Designing an antibody Fv against a bacterial response regulatory domain-containing protein

Target sequence: MHVLIADDDHVTVQLLSSVLKASGFELTIARDAMQAVMMAMRNPPDAVILDIGMPGGSGLQVLERLKASTKTNAVPVIVVTALTDPALPRKAAALGADEFFTKPIALDRLRSALDRLLGKSPPAEPGHERDRD

Starting Fv, numbered sequentially along each chain: VH: DVQLQESGPSLVKPSQTLSLTCSVTGDSRRRFLFSWIRKFPGNRLEYMGYVFSSGSSQYNPSLKSRISITRDTSKNQYYLDLNSVTTEDTATYYCANAALDYWGQGTLVTVSA VL: DIVLTQSPATLSVTPGNSVSLSCRASQSVEKFLHWYQQKSHESPRLLIKYASTRVSGIPSRFRGRGRGTRFRLSINSVETEDFGMYFCQQGESFPVTFGGGTKLEIK

Here is the predicted structure of the unmutated complex.
């Protein structure tokens, strides 16, 4: 499974890389909006984690471009951001975002969302094993 | 395809708290936030606010002192509480998903003595 | 709050003819303007998102145009199922706001 991380914050990228590599994902890192679009178009990932707060243009434009292209429009996009504008979550949803997280990222929630979007089985609840289909 | 359904009382007395539940079933994609919207007599729509599945909320400033939107993710339920209602809160109340492309059927709440 | 002004308030049309509905915003909403249809006793149904993107399952006779403060919804060759209320909604600025609606009715 291949995940593209589009974020210019080295600390966030390192943290996400650690967690996702430990989960068996192959990673590509984009540090700006142009790289994110180009890398996703050349080698479409199985999912994108996108920081819409990246400088040099709106990360919402990245989201819009990915969802407009037949190469990438089916790829799940998880948005992360440090931005606090209360309009952003619904703007991202309108453009096709599949999940939305504010920084600091709750990593267990992000990994669970990624597994769900990729069609992986959810972890079993304690004491609830008998009804798995 | 997400399905949403509002439930709660159809009649509430002035000064009481209006409490509604939105029950969500179906596709789990784009379940990261849910909204409450109401439609007044005369076809005016008002966005009330949203709650993230993680628990944080944002409210229309016009309602901020009276509104609470909460959730129980284990039940896939989202709740609206509106305090100190008046007859001007009579409306059809809807819940909707993050993109506002799936709405519940709506529930009419009348505030009357 | 961003005010959305819809015109006309009522639009009477014979099925088969084409119509255009107007929505004007009090300030720029970029392309975060969406169109809904609501028939009697139904919940709102999203037709057009992001000014011009038709939602899956919406007939191609529905078309949205605009950016900034002026938006239009066109319906080519109106069908009997198209009668009802139409609302625009902006998502650029919180709180989300809706227009007052246009009633599309049979002539």
């Amino acid at each position: 499974m291949h995940v593209l991380i589009a974020d210019d914050d080295h600390v966030t990228v390192q943290l996400l890389s650690s967690v996702l590599k430990a989960s068996g994902f192959e990673l590509t890192i984009a540090r700006d909006a142009m790289q994110a679009v180009m890398m996703a178009m050349r080698n479409p990932p199985d999912a994108v984690i996108l920081d819409i707060g990246m400088p040099g243009g709106s990360g919402l434009q990245v989201l819009e471009r990915l969802k407009a292209s037949t190469k990438t429009n089916a790829v799940p996009v998880i948005v992360v951001t440090a931005l606090t504008d209360p309009a952003l979550p619904r703007k991202a949803a309108a453009l096709g975002a599949d999940e939305f997280f504010t920084k600091p990222i709750a990593l267990d929630r992000l990994r669970s969302a990624l597994d769900r979007l990729l069609g992986k089985s959810p972890p079993a609840e304690p004491g609830h094993e008998r009804d798995r289909d | 395809d997400v399905q949403l359904q509002e439930s709660g009382p159809s009649l509430v007395k002035p000064s009481q708290t209006l409490s509604l539940t939105c029950s969500v079933t179906g596709d789990s994609r784009r379940r990261f936030l849910f909204s409450w919207i109401r439609k007044f007599p005369g076809n005016r729509l008002e966005y009330m606010g949203y709650v993230f599945s993680s628990g944080s909320s944002q409210y229309n400033p016009s309602l901020k002192s009276r509104i609470s939107i909460t959730r129980d993710t284990s039940k896939n339920q989202y709740y609206l509480d509106l305090n100190s209602v008046t007859t001007e809160d009579t409306a059809t109340y809807y819940c909707a998903n993050a993109a506002l492309d799936y709405w519940g059927q709506g529930t009419l709440v009348t505030v009357s003595a | 709050d961003i005010v959305l002004t819809q015109s006309p308030a009522t639009l009477s049309v014979t099925p088969g003819n084409s119509v255009s509905l107007s929505c004007r915003a009090s300030q720029s909403v970029e392309k975060f303007l969406h169109w809904y249809q609501q028939k009697s006793h139904e919940s709102p149904r999203l037709l057009i998102k992001y000014a011009s993107t038709r939602v899956s399952g919406i007939p191609s006779r529905f078309r949205g145009r605009g950016r900034g403060t002026r938006f239009r919804l066109s319906i080519n060759s109106v069908e009997t199922e198209d009668f009802g209320m139409y609302f625009c909604q902006q998502g650029e600025s919180f709180p989300v706001t809706f227009g007052g609606g246009t009633k599309l009715e049979i002539k």

All structures and binding changes described here are computed predictions, not measurements.

What is the verdict on methionine in place of heavy-chain Arg29, with leucine in place of light-chain Gly91? Detrimental, by prediction, so the starting design remains the current lead. Met29 still rests against target Leu117 and adds a backbone hydrogen bond to target Arg116. It sheds arginine's like-charge approach to target Lys67, but also its salt bridge with Asp98. Leu91 presses on target Arg90 and Lys91, which glycine only grazes, and heavy-chain Leu33 loses contact with Arg90. Either the missing bridge or crowding near Arg90 could be responsible.

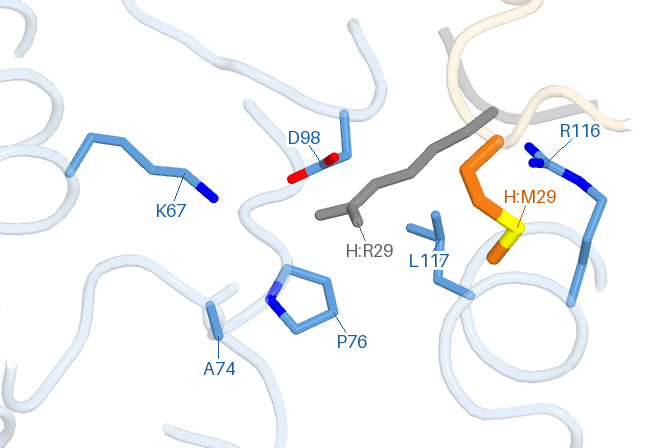
Methionine in place of heavy-chain Arg29 near target Lys67, Asp98, Arg116 and Leu117, with the old side chain gray, the new one orange and target residues blue. These views use one predicted model apiece and draw its polar contacts as dashes; the text counts only contacts that most of the models share.

In which direction does leucine in place of light-chain Val55 push predicted binding? Upward, and this design becomes the current lead. Neither side chain at this CDR-L2 position holds a steady contact with the target, so the contacts do not explain the gain.

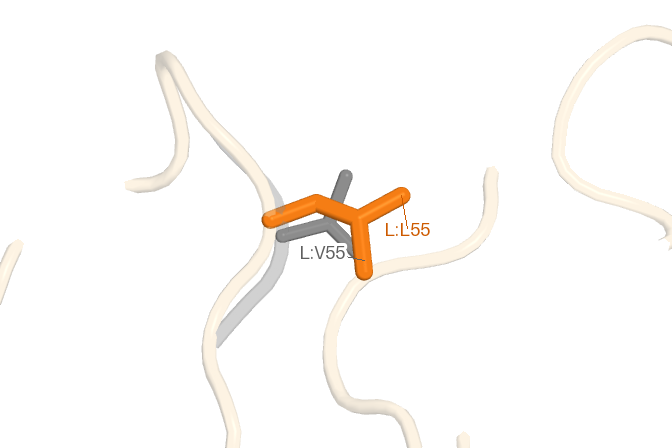
Leucine in place of light-chain Val55, with no target residue near enough to show.

Are leucines in place of heavy-chain Ser28 and Phe52 likely to strengthen binding? Yes, a gain is predicted, and both swaps carry forward. In CDR-H1, Leu28 gives up serine's backbone hydrogen bond to target Arg116. In CDR-H2, Leu52 keeps the ring's contact with target Pro89 but not with Phe100. Heavy-chain Ser53 gains a backbone hydrogen bond to target Arg109, while heavy-chain Ala99 leaves target Ala93. The smaller residue at 52 may let its loop settle better, but neither swap is tested alone.

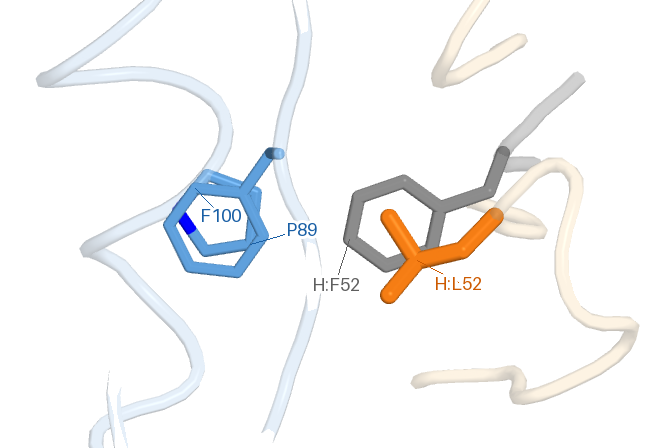
Leucine in place of heavy-chain Phe52, beside target Pro89 and Phe100.

Hypothetically, would serine in place of heavy-chain Phe32, with valine in place of light-chain Arg54, make binding worse or better? Far worse, as modelled, and both swaps are dropped. Phe32 lies across target Pro89, Ala93, Asp98, Glu99 and Phe100, spanning a helix, a loop and a strand, whereas serine only brushes the surface. Val54 loses arginine's salt bridges to Glu129 and Asp131 in the target's tail. The pose shifts, and heavy-chain Arg29 loses its bridge to target Asp98. Removing the broad aromatic contact is a plausible cause, though the light-chain swap may contribute.

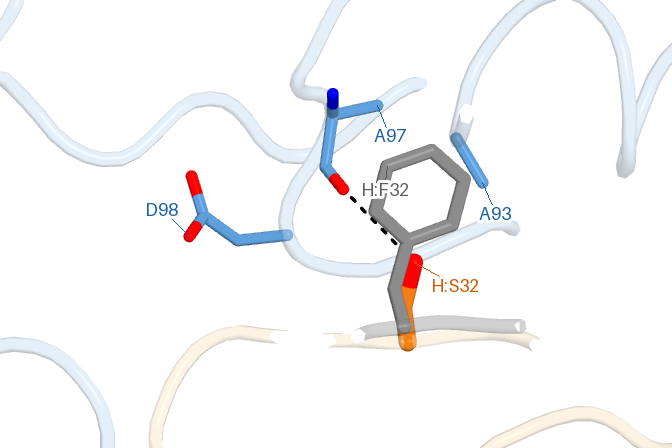
Serine in place of heavy-chain Phe32 near target Ala93, Ala97 and Asp98, with the old binder laid onto the new pose.

Is methionine in place of heavy-chain Leu100, with aspartate in place of light-chain Val96, a gain-of-affinity change? Yes, predicted affinity improves, and this design becomes the current lead. Both original residues make nonpolar contact with Arg90 on a target helix. Met100 keeps that contact, while Asp96 forms a salt bridge instead, and heavy-chain Tyr47 no longer touches the arginine. A countercharge beside a flexible nonpolar side chain probably suits Arg90, although the credit belongs to the pair.

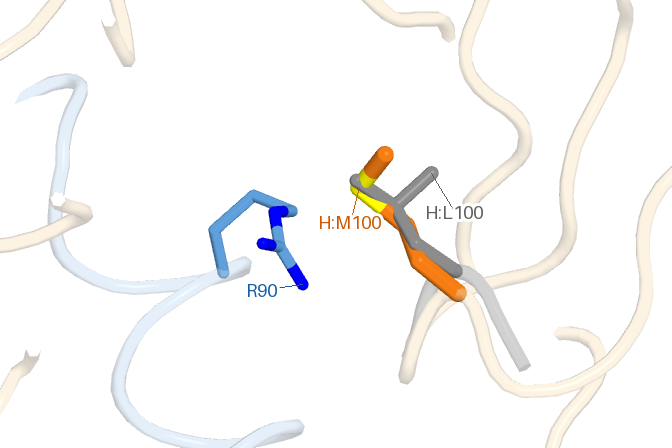
Methionine in place of heavy-chain Leu100, beside target Arg90.

What is the verdict on tryptophan in place of heavy-chain Ser54? Neutral, by prediction, so the current lead stands. Serine scarcely reaches target Arg109, while the large ring lies against both Arg109 and target Phe101. Heavy-chain Ser53 loses its hydrogen bond to Arg109, which may offset the added packing.

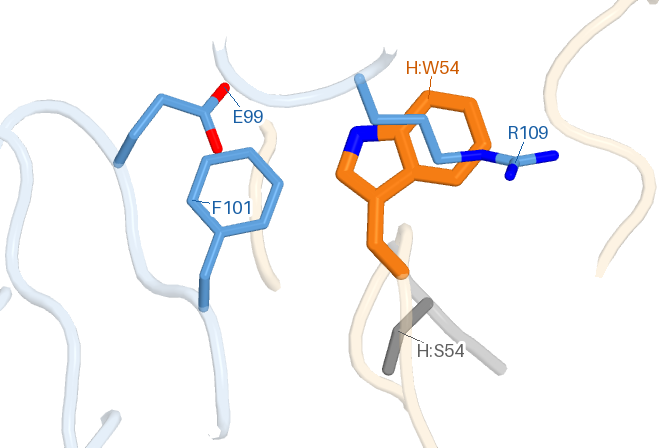
Tryptophan in place of heavy-chain Ser54, near target Glu99, Phe101 and Arg109.

In which direction do serine in place of heavy-chain Arg30 and aspartate in place of heavy-chain Ala98 push predicted binding? Nowhere much, and neither is kept. Ser30 retains a hydrogen bond to the backbone of target Ala97, but loses arginine's contacts with target Gly96 and its salt bridge with target Asp98. The new aspartate preserves a backbone hydrogen bond to target Arg90 and adds packing against Ala93, while heavy-chain Phe32 gains contact with target Ala97. Gains and losses may cancel.

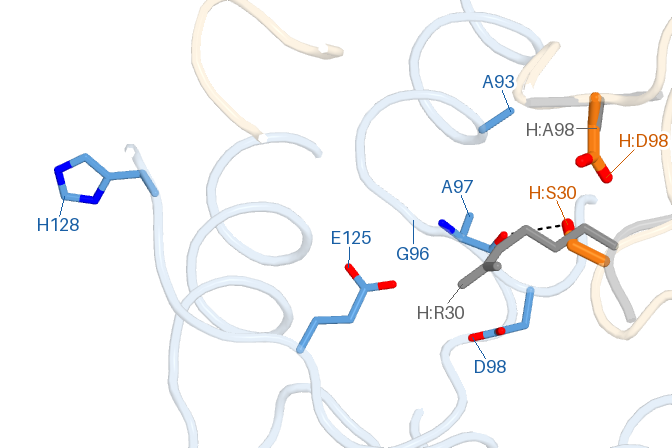
Serine and aspartate in place of heavy-chain Arg30 and Ala98, near target Ala93, Gly96, Ala97 and Asp98.

Are glutamates in place of light-chain Arg54 and Asp96 likely to strengthen binding? No, the prediction is neutral, and the current lead stays. In this lead Arg54 has no lasting target contact, and Glu54 makes none either. Glu96 keeps the salt bridge to target Arg90 and adds some packing, suggesting that either acid can serve.

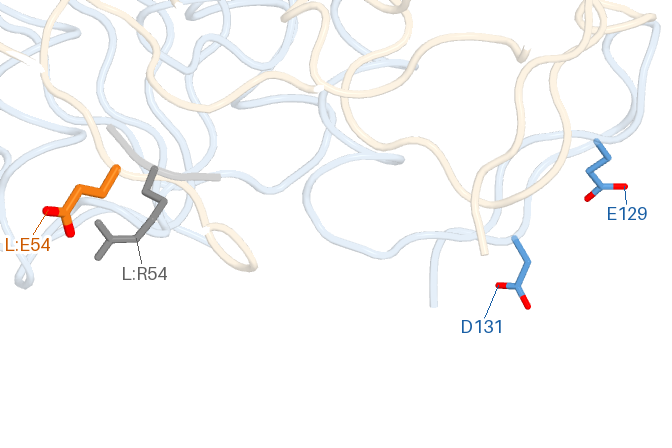
Glutamate in place of light-chain Arg54, near target Glu129 and Asp131.

Would serine in place of heavy-chain Asp101 make this a worse binder or a better one? Neither, as computed, so it is set aside. Aspartate has no stable partner on the target, whereas serine hydrogen-bonds to the backbone of target Arg132 and touches Asp133. The pose shifts, and heavy-chain Arg30 and Asn97 also reach Asp133. These contacts involve the very end of the target, which may be too mobile to offer much.

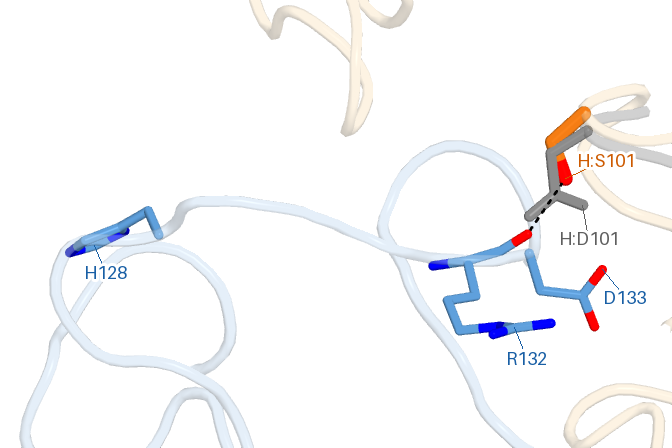
Serine in place of heavy-chain Asp101, near target His128, Arg132 and Asp133.

Does serine in place of heavy-chain Ala98, with aspartate in place of light-chain Ser56, bring a gain in affinity? No, expected affinity is about the same, and the current lead holds. Ser98 bonds to target Arg90 through its backbone just as alanine does, an interaction that needs no particular side chain. Light-chain position 56 has no consistent target contact before or after.

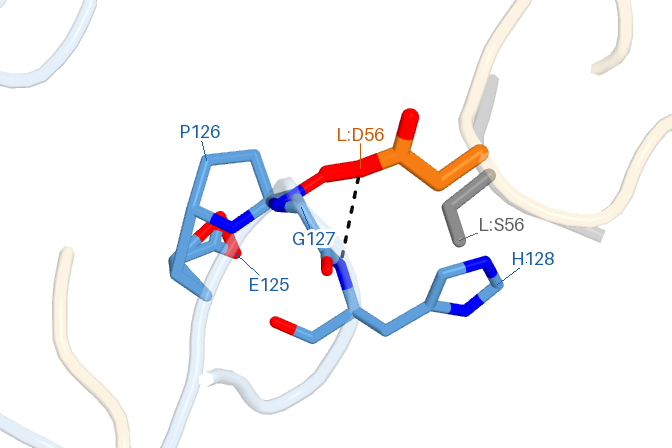
Aspartate in place of light-chain Ser56, near target Glu125, Pro126, Gly127 and His128.

What is the verdict on asparagine in place of heavy-chain Asp27? Neutral in the prediction, and it is not adopted. The swap removes a negative charge from CDR-H1 with little change of shape, and neither residue steadily engages the target.

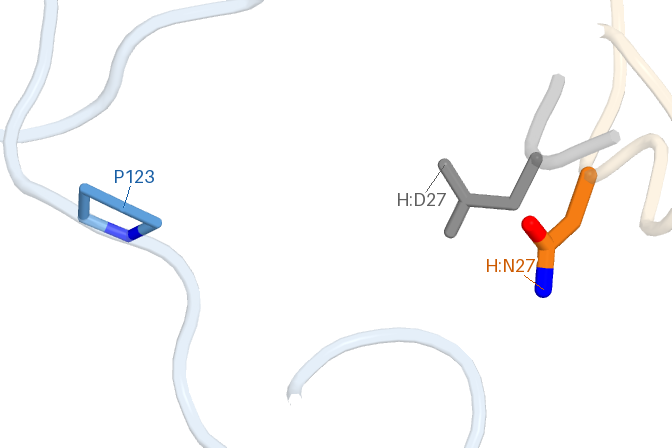
Asparagine in place of heavy-chain Asp27, near target Pro123.

Which way do leucine in place of heavy-chain Tyr102 and glutamate in place of light-chain Asp96 push predicted binding? It stays about level, and the current lead is retained. Neither residue at 102 holds on to the target. Glu96 again pairs with target Arg90 and rests against it, so the charge seems to matter more than the extra length.

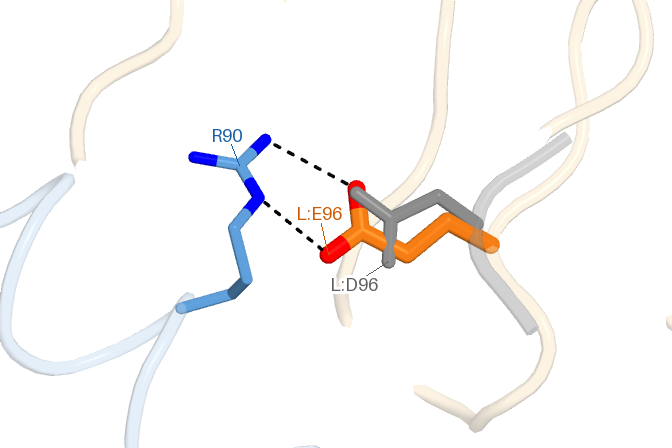
Glutamate in place of light-chain Asp96, beside target Arg90.

Is tyrosine in place of heavy-chain Phe32 likely to strengthen binding? No, it is predicted to be neutral and is left out. Tyrosine keeps the ring's contacts with target Ala93, Asp98, Glu99 and Phe100, adds one with Pro89, and hydrogen-bonds to the backbone of Pro89 and Ala93. Heavy-chain Ser53 loses its bond to target Arg109. The ring appears to do the main work, and the new bonds may only repay the cost of taking a hydroxyl out of water.

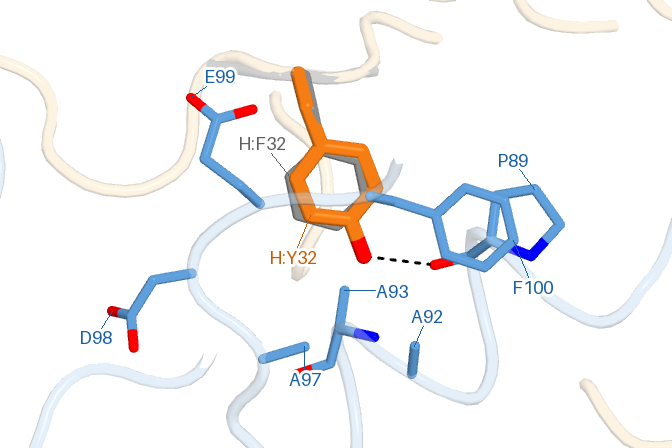
Tyrosine in place of heavy-chain Phe32, among target Pro89, Ala93, Asp98, Glu99 and Phe100.

Hypothetically, would tyrosine in place of light-chain Thr53, with valine in place of light-chain Phe94, make binding worse or better? Neither, by prediction, so the current lead is unchanged. Unlike threonine, Tyr53 reaches target Glu64, touching it and forming a hydrogen bond. Val94 meets target Pro86 and Ala87 as phenylalanine does. A smaller nonpolar residue may suffice there, or the two swaps may offset each other.

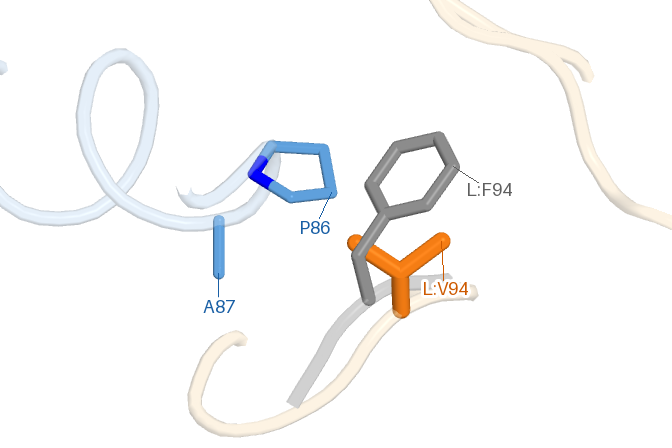
Valine in place of light-chain Phe94, beside target Pro86 and Ala87.

Is phenylalanine in place of heavy-chain Tyr102, with arginine in place of light-chain Ser52, a gain-of-affinity change? No, computed affinity is essentially unchanged, and neither swap carries forward. Both positions lack steady target contacts before and after. Light-chain Lys31 gains a salt bridge with target Glu64, without evident benefit.

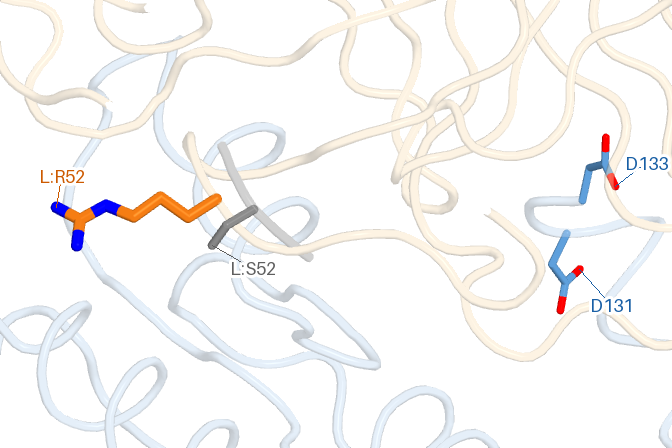
Arginine in place of light-chain Ser52, near target Asp131 and Asp133.

What is the verdict on leucine in place of heavy-chain Phe34? Neutral, as modelled, so the current lead remains. The pose shifts, although neither residue has a persistent target contact. The smaller side chain may alter how CDR-H1 is supported.

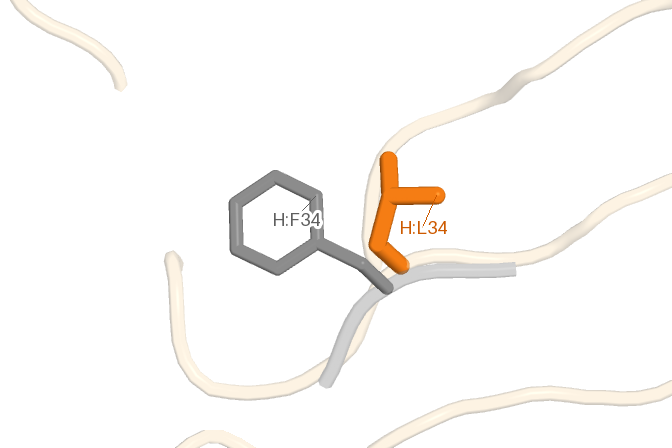
Leucine in place of heavy-chain Phe34, with no target residue near enough to show.

In which direction do serine in place of heavy-chain Arg31 and asparagine in place of heavy-chain Ser35 push predicted binding? Nowhere to speak of, and neither is kept. Ser31 removes a like-charge approach to target Arg116 but also the packing against it, and heavy-chain Arg29 loses its backbone bond to that residue. Asn35, like serine, only skims target Arg90. Relief of repulsion may balance the lost contacts.

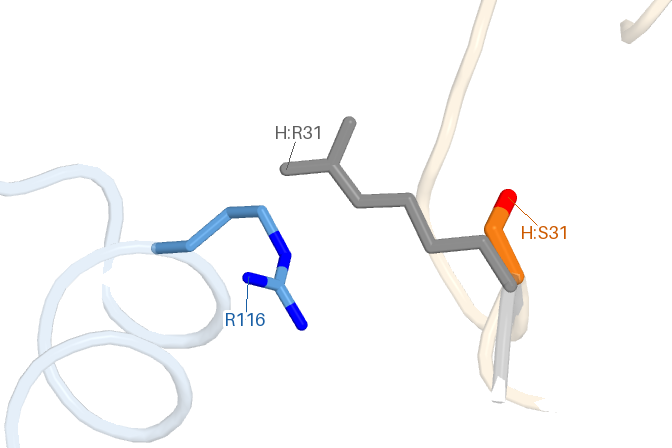
Serine in place of heavy-chain Arg31, near target Arg116.

The best design overall carries heavy-chain Leu28, Leu52 and Met100 with light-chain Leu55 and Asp96. It is predicted to bind far better than the start, and its interface is modelled with confidence.

Final sequence: VH: DVQLQESGPSLVKPSQTLSLTCSVTGDLRRRFLFSWIRKFPGNRLEYMGYVLSSGSSQYNPSLKSRISITRDTSKNQYYLDLNSVTTEDTATYYCANAAMDYWGQGTLVTVSA VL: DIVLTQSPATLSVTPGNSVSLSCRASQSVEKFLHWYQQKSHESPRLLIKYASTRLSGIPSRFRGRGRGTRFRLSINSVETEDFGMYFCQQGESFPDTFGGGTKLEIK

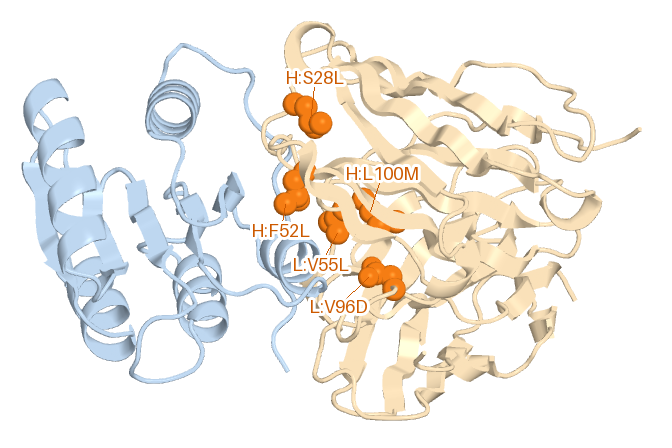
The final complex, with the target pale blue, the binder pale orange and side chains that differ from the start as orange spheres.

The predictions favor surrounding target Arg90 with an acid at light-chain 96, either aspartate or glutamate, nonpolar side chains at heavy-chain 33 and 100, and a backbone hydrogen bond from heavy-chain 98. They also favor phenylalanine or tyrosine at heavy-chain 32, covering target Ala93 and Asp98 through Phe100. Nearby, heavy-chain Tyr50 and Leu52 meet target Pro89, and heavy-chain Arg29 and Arg30 pair with target Asp98, though Arg30 appears replaceable. Light-chain Phe32 and Tyr50 cover target Leu95, and light-chain Glu92 pairs with target Lys91. Leucine is preferred to valine at light-chain 55, for reasons the contacts do not reveal.

The predictions argue against a small polar residue at heavy-chain 32, and against removing heavy-chain Arg29 while enlarging light-chain Gly91, though both warnings come from paired swaps. Extra contacts with the target's tail, Glu64 or Phe101 bring no clear predicted gain.